# A nanobody against single-stranded DNA-binding protein

The nanobody covered a surface of single-stranded DNA-binding protein made mostly of β-strands, bordered by loops and the start of a helix. Acidic and basic side chains lay there among exposed hydrophobic ones, and all three of the binder's CDRs reached onto it.

Target sequence: MWGQTLQIGHIGEPEARTNGSGKTYVRFGINMAKKSGDEPMWLNCILGGRFAEVMKDRLKRGQLVFVEGELSFRKADNGTVYTNLMVDTCRILRDPRSAGAADDGDDKVEFPF

Starting nanobody: EVQLVESGGGLVQPGGSLRLSCAASGFLSSIYRLSWVRQAPGKGLEWVATINLVYGYKDYVDSVQGRFTISRDNAKKSLYLQMNSLRAEDTAVYYCARVFKNYEDDTIEVLKRGQGTLVTVSS

Computed backbone of the complex, before any changes:
């Protein structure tokens, strides 16, 4: 059937892309790590349609966001299963720290719970 | 479970207008998008339009952009499709639907739909 997935987390670098029909979508990772300092565990997010046209200029690396959407699974030719969250709702909860503060090799991503 | 019931279809001449309605009932709390899809005679399903129910953003297939308008009335739990400047190629059964649209490759999967309403555009 289908299900909704809700996630809060910090995002990686958003990338606006164009599909085969010439439509824009935004691709970004959301960090699933449970605690600050844990190794990042990325969930790929896809944001499309008119919403992508709005959000492509608003999403920035390091923002804390809330996303809600539907999971999609795609099996590649080499047998790898890719998981994507097809985003219906995306709210920017907090902007990243300044560029100087964000320049570290220590990923301090944090869930608000 | 959500129930979707379409109405408003009919016979119309090219250049005419119709307004389709979709009554939504049942449990709606996890639905953030509703769509119109259509199936022309002998063809597969085509996505037509989507409205994001949280933000109100609307998206349309290129062939109807500027002619069709998707809208909603939250108080009446209704979705609408205003179709203007109708053409023979718009002839189809129209469905109010929950769809999963893969934005990377533009494929769709219909998760839930009503029984449909027939629109015939003919002289």
């Amino acid at each position: 059937m289908w299900g909704q997935t809700l996630q809060i987390g910090h995002i990686g670098e958003p990338e606006a892309r164009t599909n085969g029909s010439g439509k824009t979508y935004v691709r970004f990772g959301i960090n699933m790590a449970k605690k600050s300092g844990d190794e990042p565990m990325w969930l790929n997010c896809i944001l499309g349609g008119r919403f992508a046209e709005v959000m492509k200029d608003r999403l920035k690396r390091g923002q804390l966001v809330f996303v809600e959407g539907e999971l999609s699974f795609r099996k590649a030719d080499n047998g790898t299963v890719y998981t994507n969250l097809m985003v219906d709702t995306c709210r920017i909860l907090r902007d990243p720290r300044s560029a100087g503060a964000a320049d570290d090799g220590d990923d301090k991503v944090e869930f608000p719970f | 479970e959500v129930q979707l019931v379409e109405s408003g279809g009919g016979l119309v001449q090219p250049g005419g207008s119709l307004r389709l309605s979709c009554a939504a009932s049942g449990f709606l709390s996890s639905i953030y998008r509703l769509s119109w899809v259509r199936q022309a005679p002998g063809k597969g399903l085509e996505w037509v339009a989507t409205i994001n129910l949280v933000y109100g953003y609307k998206d349309y297939v290129d062939s109807v952009q500027g002619r069709f308008t998707i809208s909603r009335d939250n108080a009446k739990k209704s979705l609408y499709l205003q179709m203007n400047s109708l053409r023979a190629e718009d002839t189809a059964v129209y469905y109010c639907a929950r769809v999963f649209k893969n934005y990377e490759d533009d494929t769709i999967e219909v998760l839930k739909r009503g029984q449909g309403t027939l629109v015939t555009v003919s002289s």

All structures and binding effects described here were inferred by computation, and none was measured. Residues are numbered sequentially along each chain, without an antibody numbering scheme. Each trial made one substitution in the binder and was compared with the reference, the best design up to that point.

## The CDR2 edge and the CDR3 footprint

Trial 1 made D59W in CDR2, where the aspartate had only grazed target G49 and R50. The variant scored below the reference. It could not be placed reliably on the target, so poor room for the bulky indole was only a possible explanation.

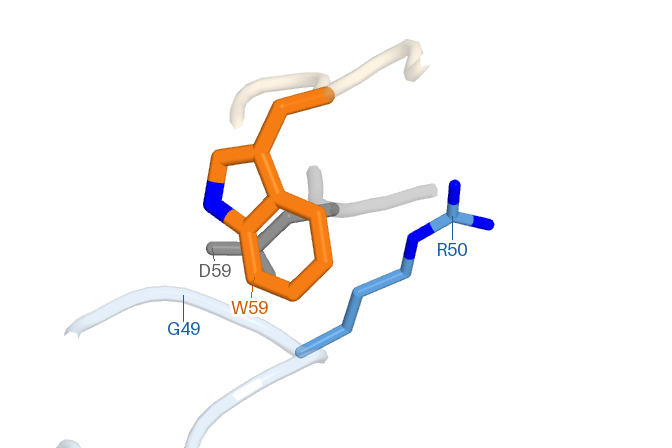
D59W beside target G49 and R50, with the old side chain in gray, the new one in orange and target residues in blue. Throughout, dashed lines are the polar contacts of just the one model drawn; a bond that most other predictions lack is treated as absent in the text.

In trial 2, L111V shortened a CDR3 leucine that rested against target W2. Predicted affinity was essentially unchanged. The valine only brushed target M1, which suggested that the leucine's packing contributed little.

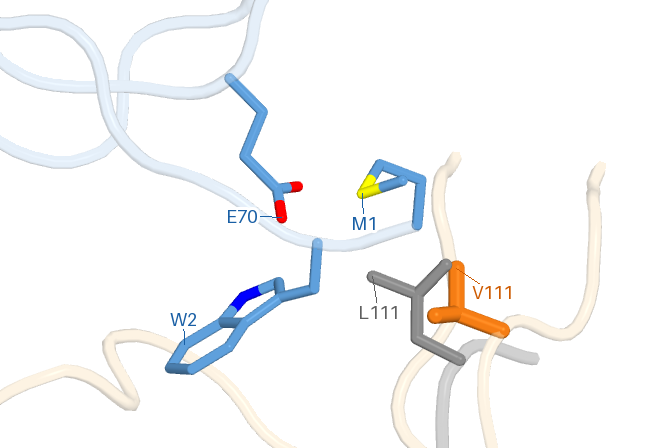
L111V near target M1, W2 and E70.

Trial 3 introduced Y103H in CDR3, where the tyrosine lay against target G48 and its backbone hydrogen-bonded to target N19. The calculation had no clear preference. Histidine kept both contacts and added target M86, so a smaller aromatic ring seemed an adequate stand-in.

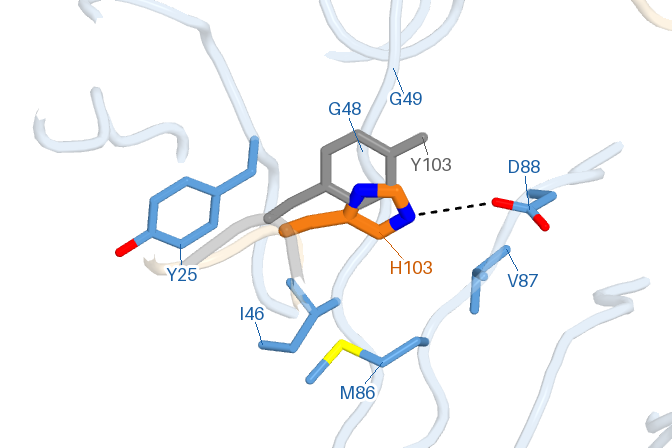
Y103H with target Y25, I46, G48, G49 and M86.

The CDR3 phenylalanine changed in trial 4, F100Y, had covered target E70, S72 and M86. This variant scored about level with the reference. Tyrosine stayed on S72 and M86 and hydrogen-bonded to S72, but gave up the packing against E70, perhaps an even trade.

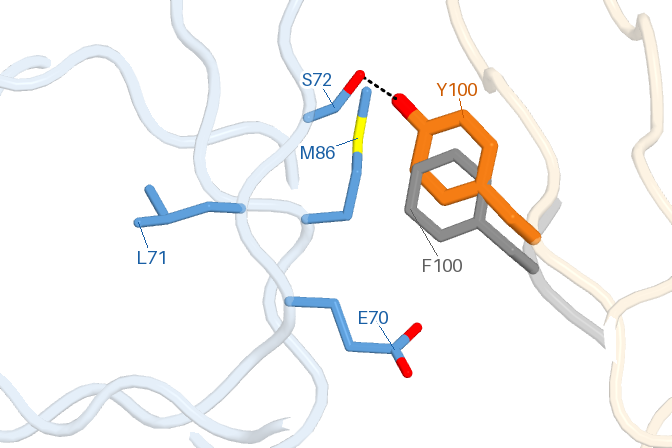
F100Y against target E70, L71, S72 and M86.

Trial 5, Y57V, removed a CDR2 ring that leaned on F51 in the target helix. The substitution was computed to be neutral. Valine made no lasting contact, and binder D62 lost its salt bridge to target K23. Meanwhile binder D59 paired with target R50, and binder Y103 reached target M86 and D88, which may have compensated.

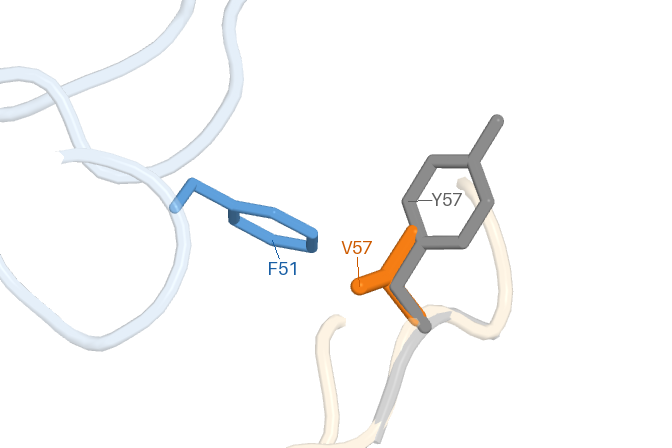
Y57V near target F51, with the old binder superimposed on the new pose.

## Around the target's N19 and D88

In trial 6, D106H replaced a CDR3 aspartate that hydrogen-bonded to target N19 and S21. It was expected to reduce affinity. No dependable pose emerged, but a compact carboxylate plausibly suited those amide and hydroxyl donors better than an imidazole did.

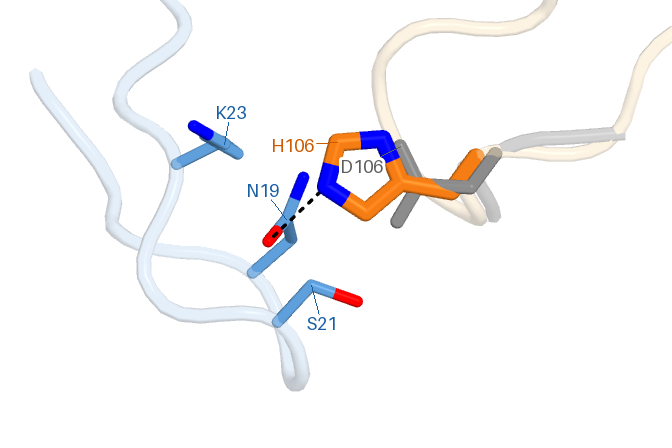
D106H beside target N19, S21 and K23.

Trial 7, Y103T, returned to the tyrosine that met target G48 and N19. The calculation strongly disfavored it, and the binding geometry was left uncertain. Since histidine had been tolerated, the likely problem was the exchange of a flat ring for a short, branched side chain.

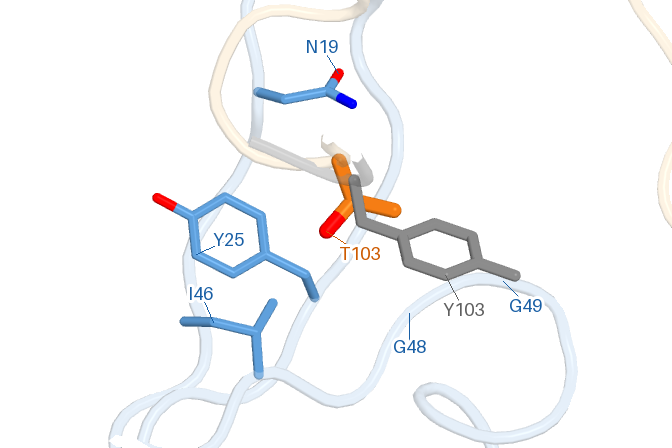
Y103T with target N19, Y25, I46, G48 and G49.

Trial 8 made N52R in CDR2, where the asparagine hydrogen-bonded to the backbone of target D88. Little change in affinity was expected, and the starting design remained the reference. Arginine lay against D88 and formed a salt bridge with it, apparently replacing one polar interaction with another of similar worth.

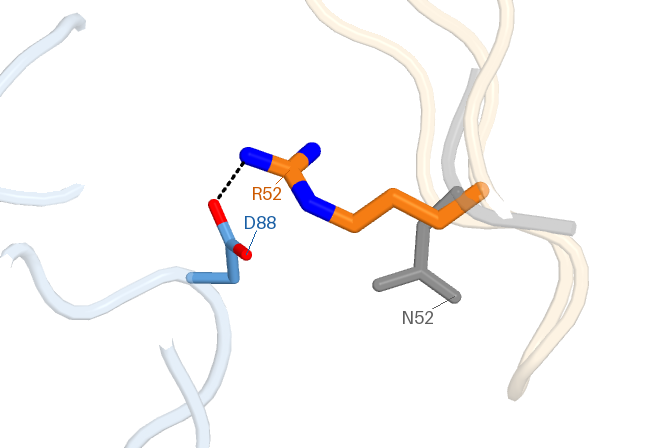
N52R at target D88, with the old binder superimposed on the new pose.

In trial 9, Y103W put tryptophan in place of the tyrosine contacting target G48 and N19. It was expected to enhance affinity greatly, and the variant became the reference. The backbone bond to N19 persisted, while the indole spread across target K23, G48 and G49. Binder D59 also settled against G49 and bonded to the backbone of target R50, and the backbone of binder Y60 bonded to K23. The broader ring probably filled this site better and helped seat the neighboring binder segment.

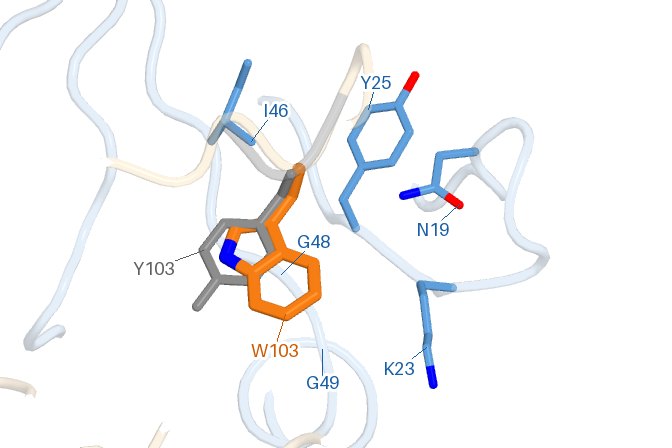
Y103W among target N19, K23, Y25, I46, G48 and G49.

Trial 10 repeated D106H with W103 in place, where the aspartate touched target N19 and hydrogen-bonded to N19 and S21, including the S21 backbone. The variant scored far below the reference. Again it had no trustworthy pose, but a penalty in both backgrounds suggested that these hydrogen bonds mattered.

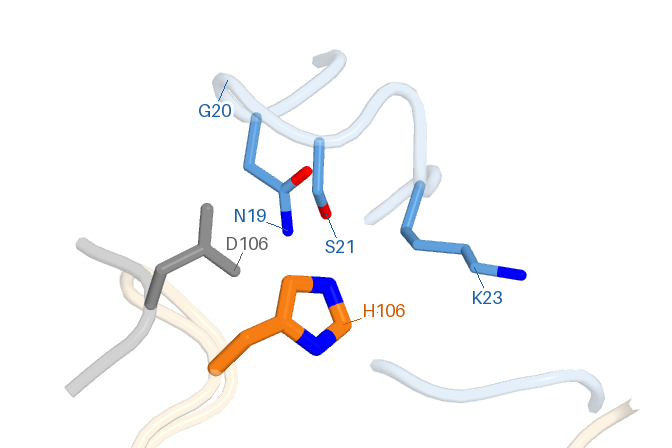
D106H beside target N19, G20, S21 and K23.

## Charged side chains over the helix and strands

Trial 11 made D59S at the aspartate that now lay against target G49 and R50 and bonded to the R50 backbone. This was computed to be highly unfavorable. Serine held no stable contact, and the binder shifted. Its Y32 lost target E68 and D88, while its Y55 picked up E68 and its W103 reached target I46. With tryptophan also disfavored here, the site seemed to suit aspartate's size and charge, as backbone amides at the start of a helix often do.

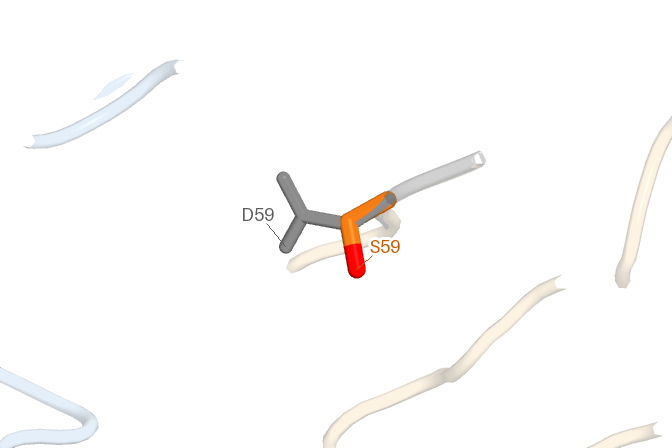
D59S, with the old binder superimposed on the new pose and no target residue close enough to draw.

In trial 12, K101E reversed the charge of a CDR3 residue that only skimmed target M86. The calculation was indifferent. Glutamate remained just as marginal, with small rearrangements at binder D59 and D106, so charge here appeared unimportant.

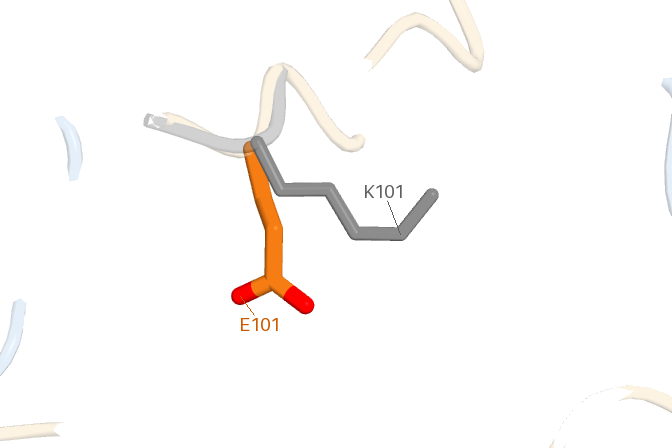
K101E, with no target residue near enough to show.

Trial 13, R33S, removed a CDR1 arginine that formed salt bridges with target E70 and D88. It scored about the same as the reference, although serine made no persistent contact. The bridges may have returned little more than the cost of taking their charges out of water.

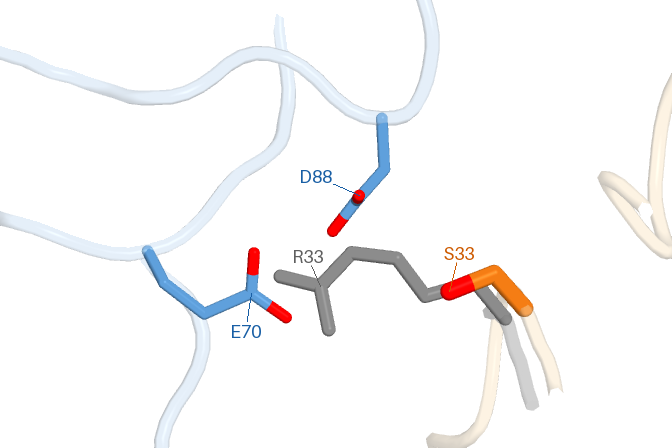
R33S opposite target E70 and D88.

Trial 14 made E104L in CDR3, where glutamate lay on target Y25 and I46 and paired with target R27. The calculation disfavored the change. Leucine kept that packing and added target M86, but could not form the salt bridge. Binder Y60 and W103 also lost target K23, and binder N102 lost M86. The charge pair probably helped position the loop.

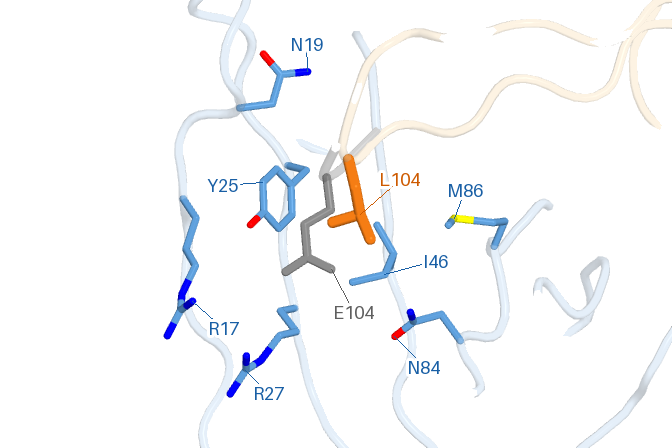
E104L with target Y25, R27, I46 and M86.

## The M86 patch and the G48–R50 segment

In trial 15, F100L replaced the ring over target E70, S72 and M86. The substitution was computed to be favorable and was carried forward, making Y103W+F100L the reference. Leucine retained S72 and M86 and no longer pressed on E70. Tyrosine had also left E70 without benefit, though in the earlier background, so a better fit of the smaller aliphatic group was plausible. The contacts alone did not explain the gain.

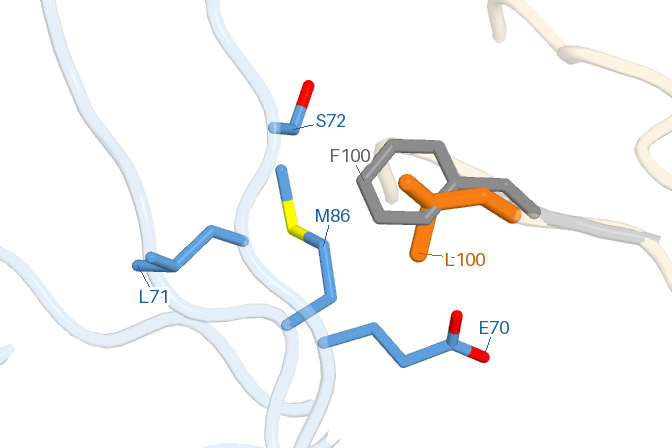
F100L against target E70, L71, S72 and M86.

Trial 16, W103S, took away the indole spanning target K23, G48 and G49. A large reduction in affinity was expected. Serine preserved the backbone bond to target N19 but none of the packing. The bonds from binder Y60 to K23 and from binder D106 to the target S21 backbone also disappeared. As with threonine, the result pointed to a need for a ring.

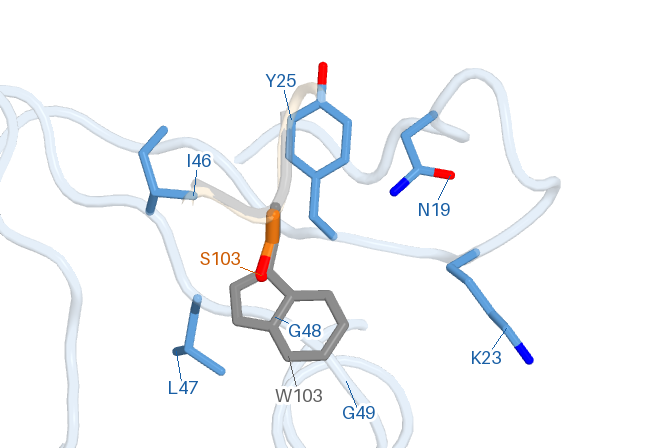
W103S among target N19, K23, Y25, I46, G48 and G49.

Trial 17 made K58Y in CDR2, where the lysine had only a glancing contact with target R50. It was strongly disfavored by the calculation. Tyrosine touched R50 just as lightly, and binder E104 gained a hydrogen bond to target Y25, so the contacts left the penalty unexplained.

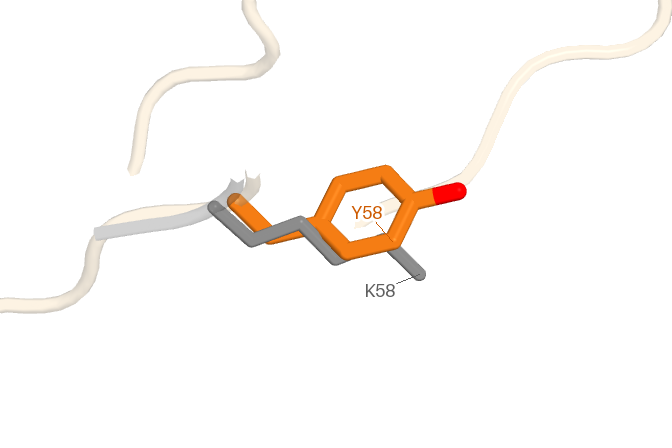
K58Y, with no target residue close enough to appear.

## The interface as a whole

The best design was Y103W+F100L, which scored far above the start and had a confidently predicted interface.

Final nanobody: EVQLVESGGGLVQPGGSLRLSCAASGFLSSIYRLSWVRQAPGKGLEWVATINLVYGYKDYVDSVQGRFTISRDNAKKSLYLQMNSLRAEDTAVYYCARVLKNWEDDTIEVLKRGQGTLVTVSS

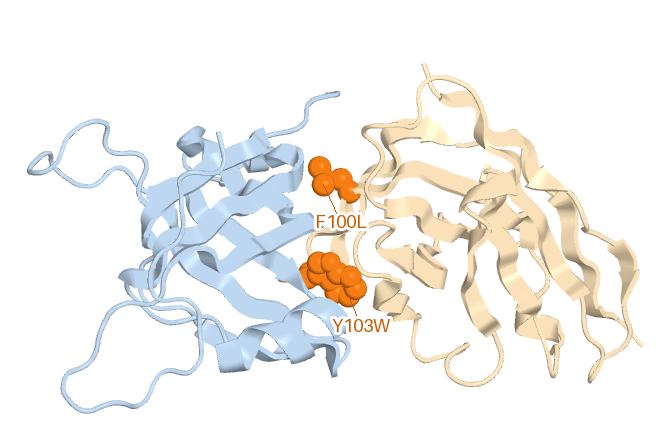
The final complex, with the target in pale blue, the binder in pale orange and the side chains of Y103W+F100L as orange spheres.

The predictions favored a broad aromatic group at binder position 103, lying across target K23, G48 and G49. Tryptophan led, histidine and tyrosine were comparable, and small hydroxyl-bearing residues fared badly. At binder position 100, over target S72 and M86, leucine was preferred to phenylalanine.

Around this packing, the calculation favored keeping three acidic binder residues: D59 at the target R50 backbone, E104 opposite target R27, and D106 at target N19 and S21. Binder positions 33, 52, 57, 101 and 111 each tolerated the one substitution tried, even when contacts were lost. Binder Y32, Y55 and R98 also engaged the target in the model, but their importance went untested. On these predictions, the changes to avoid were removing the ring at 103, replacing any of the three carboxylates, and putting tyrosine in place of binder K58.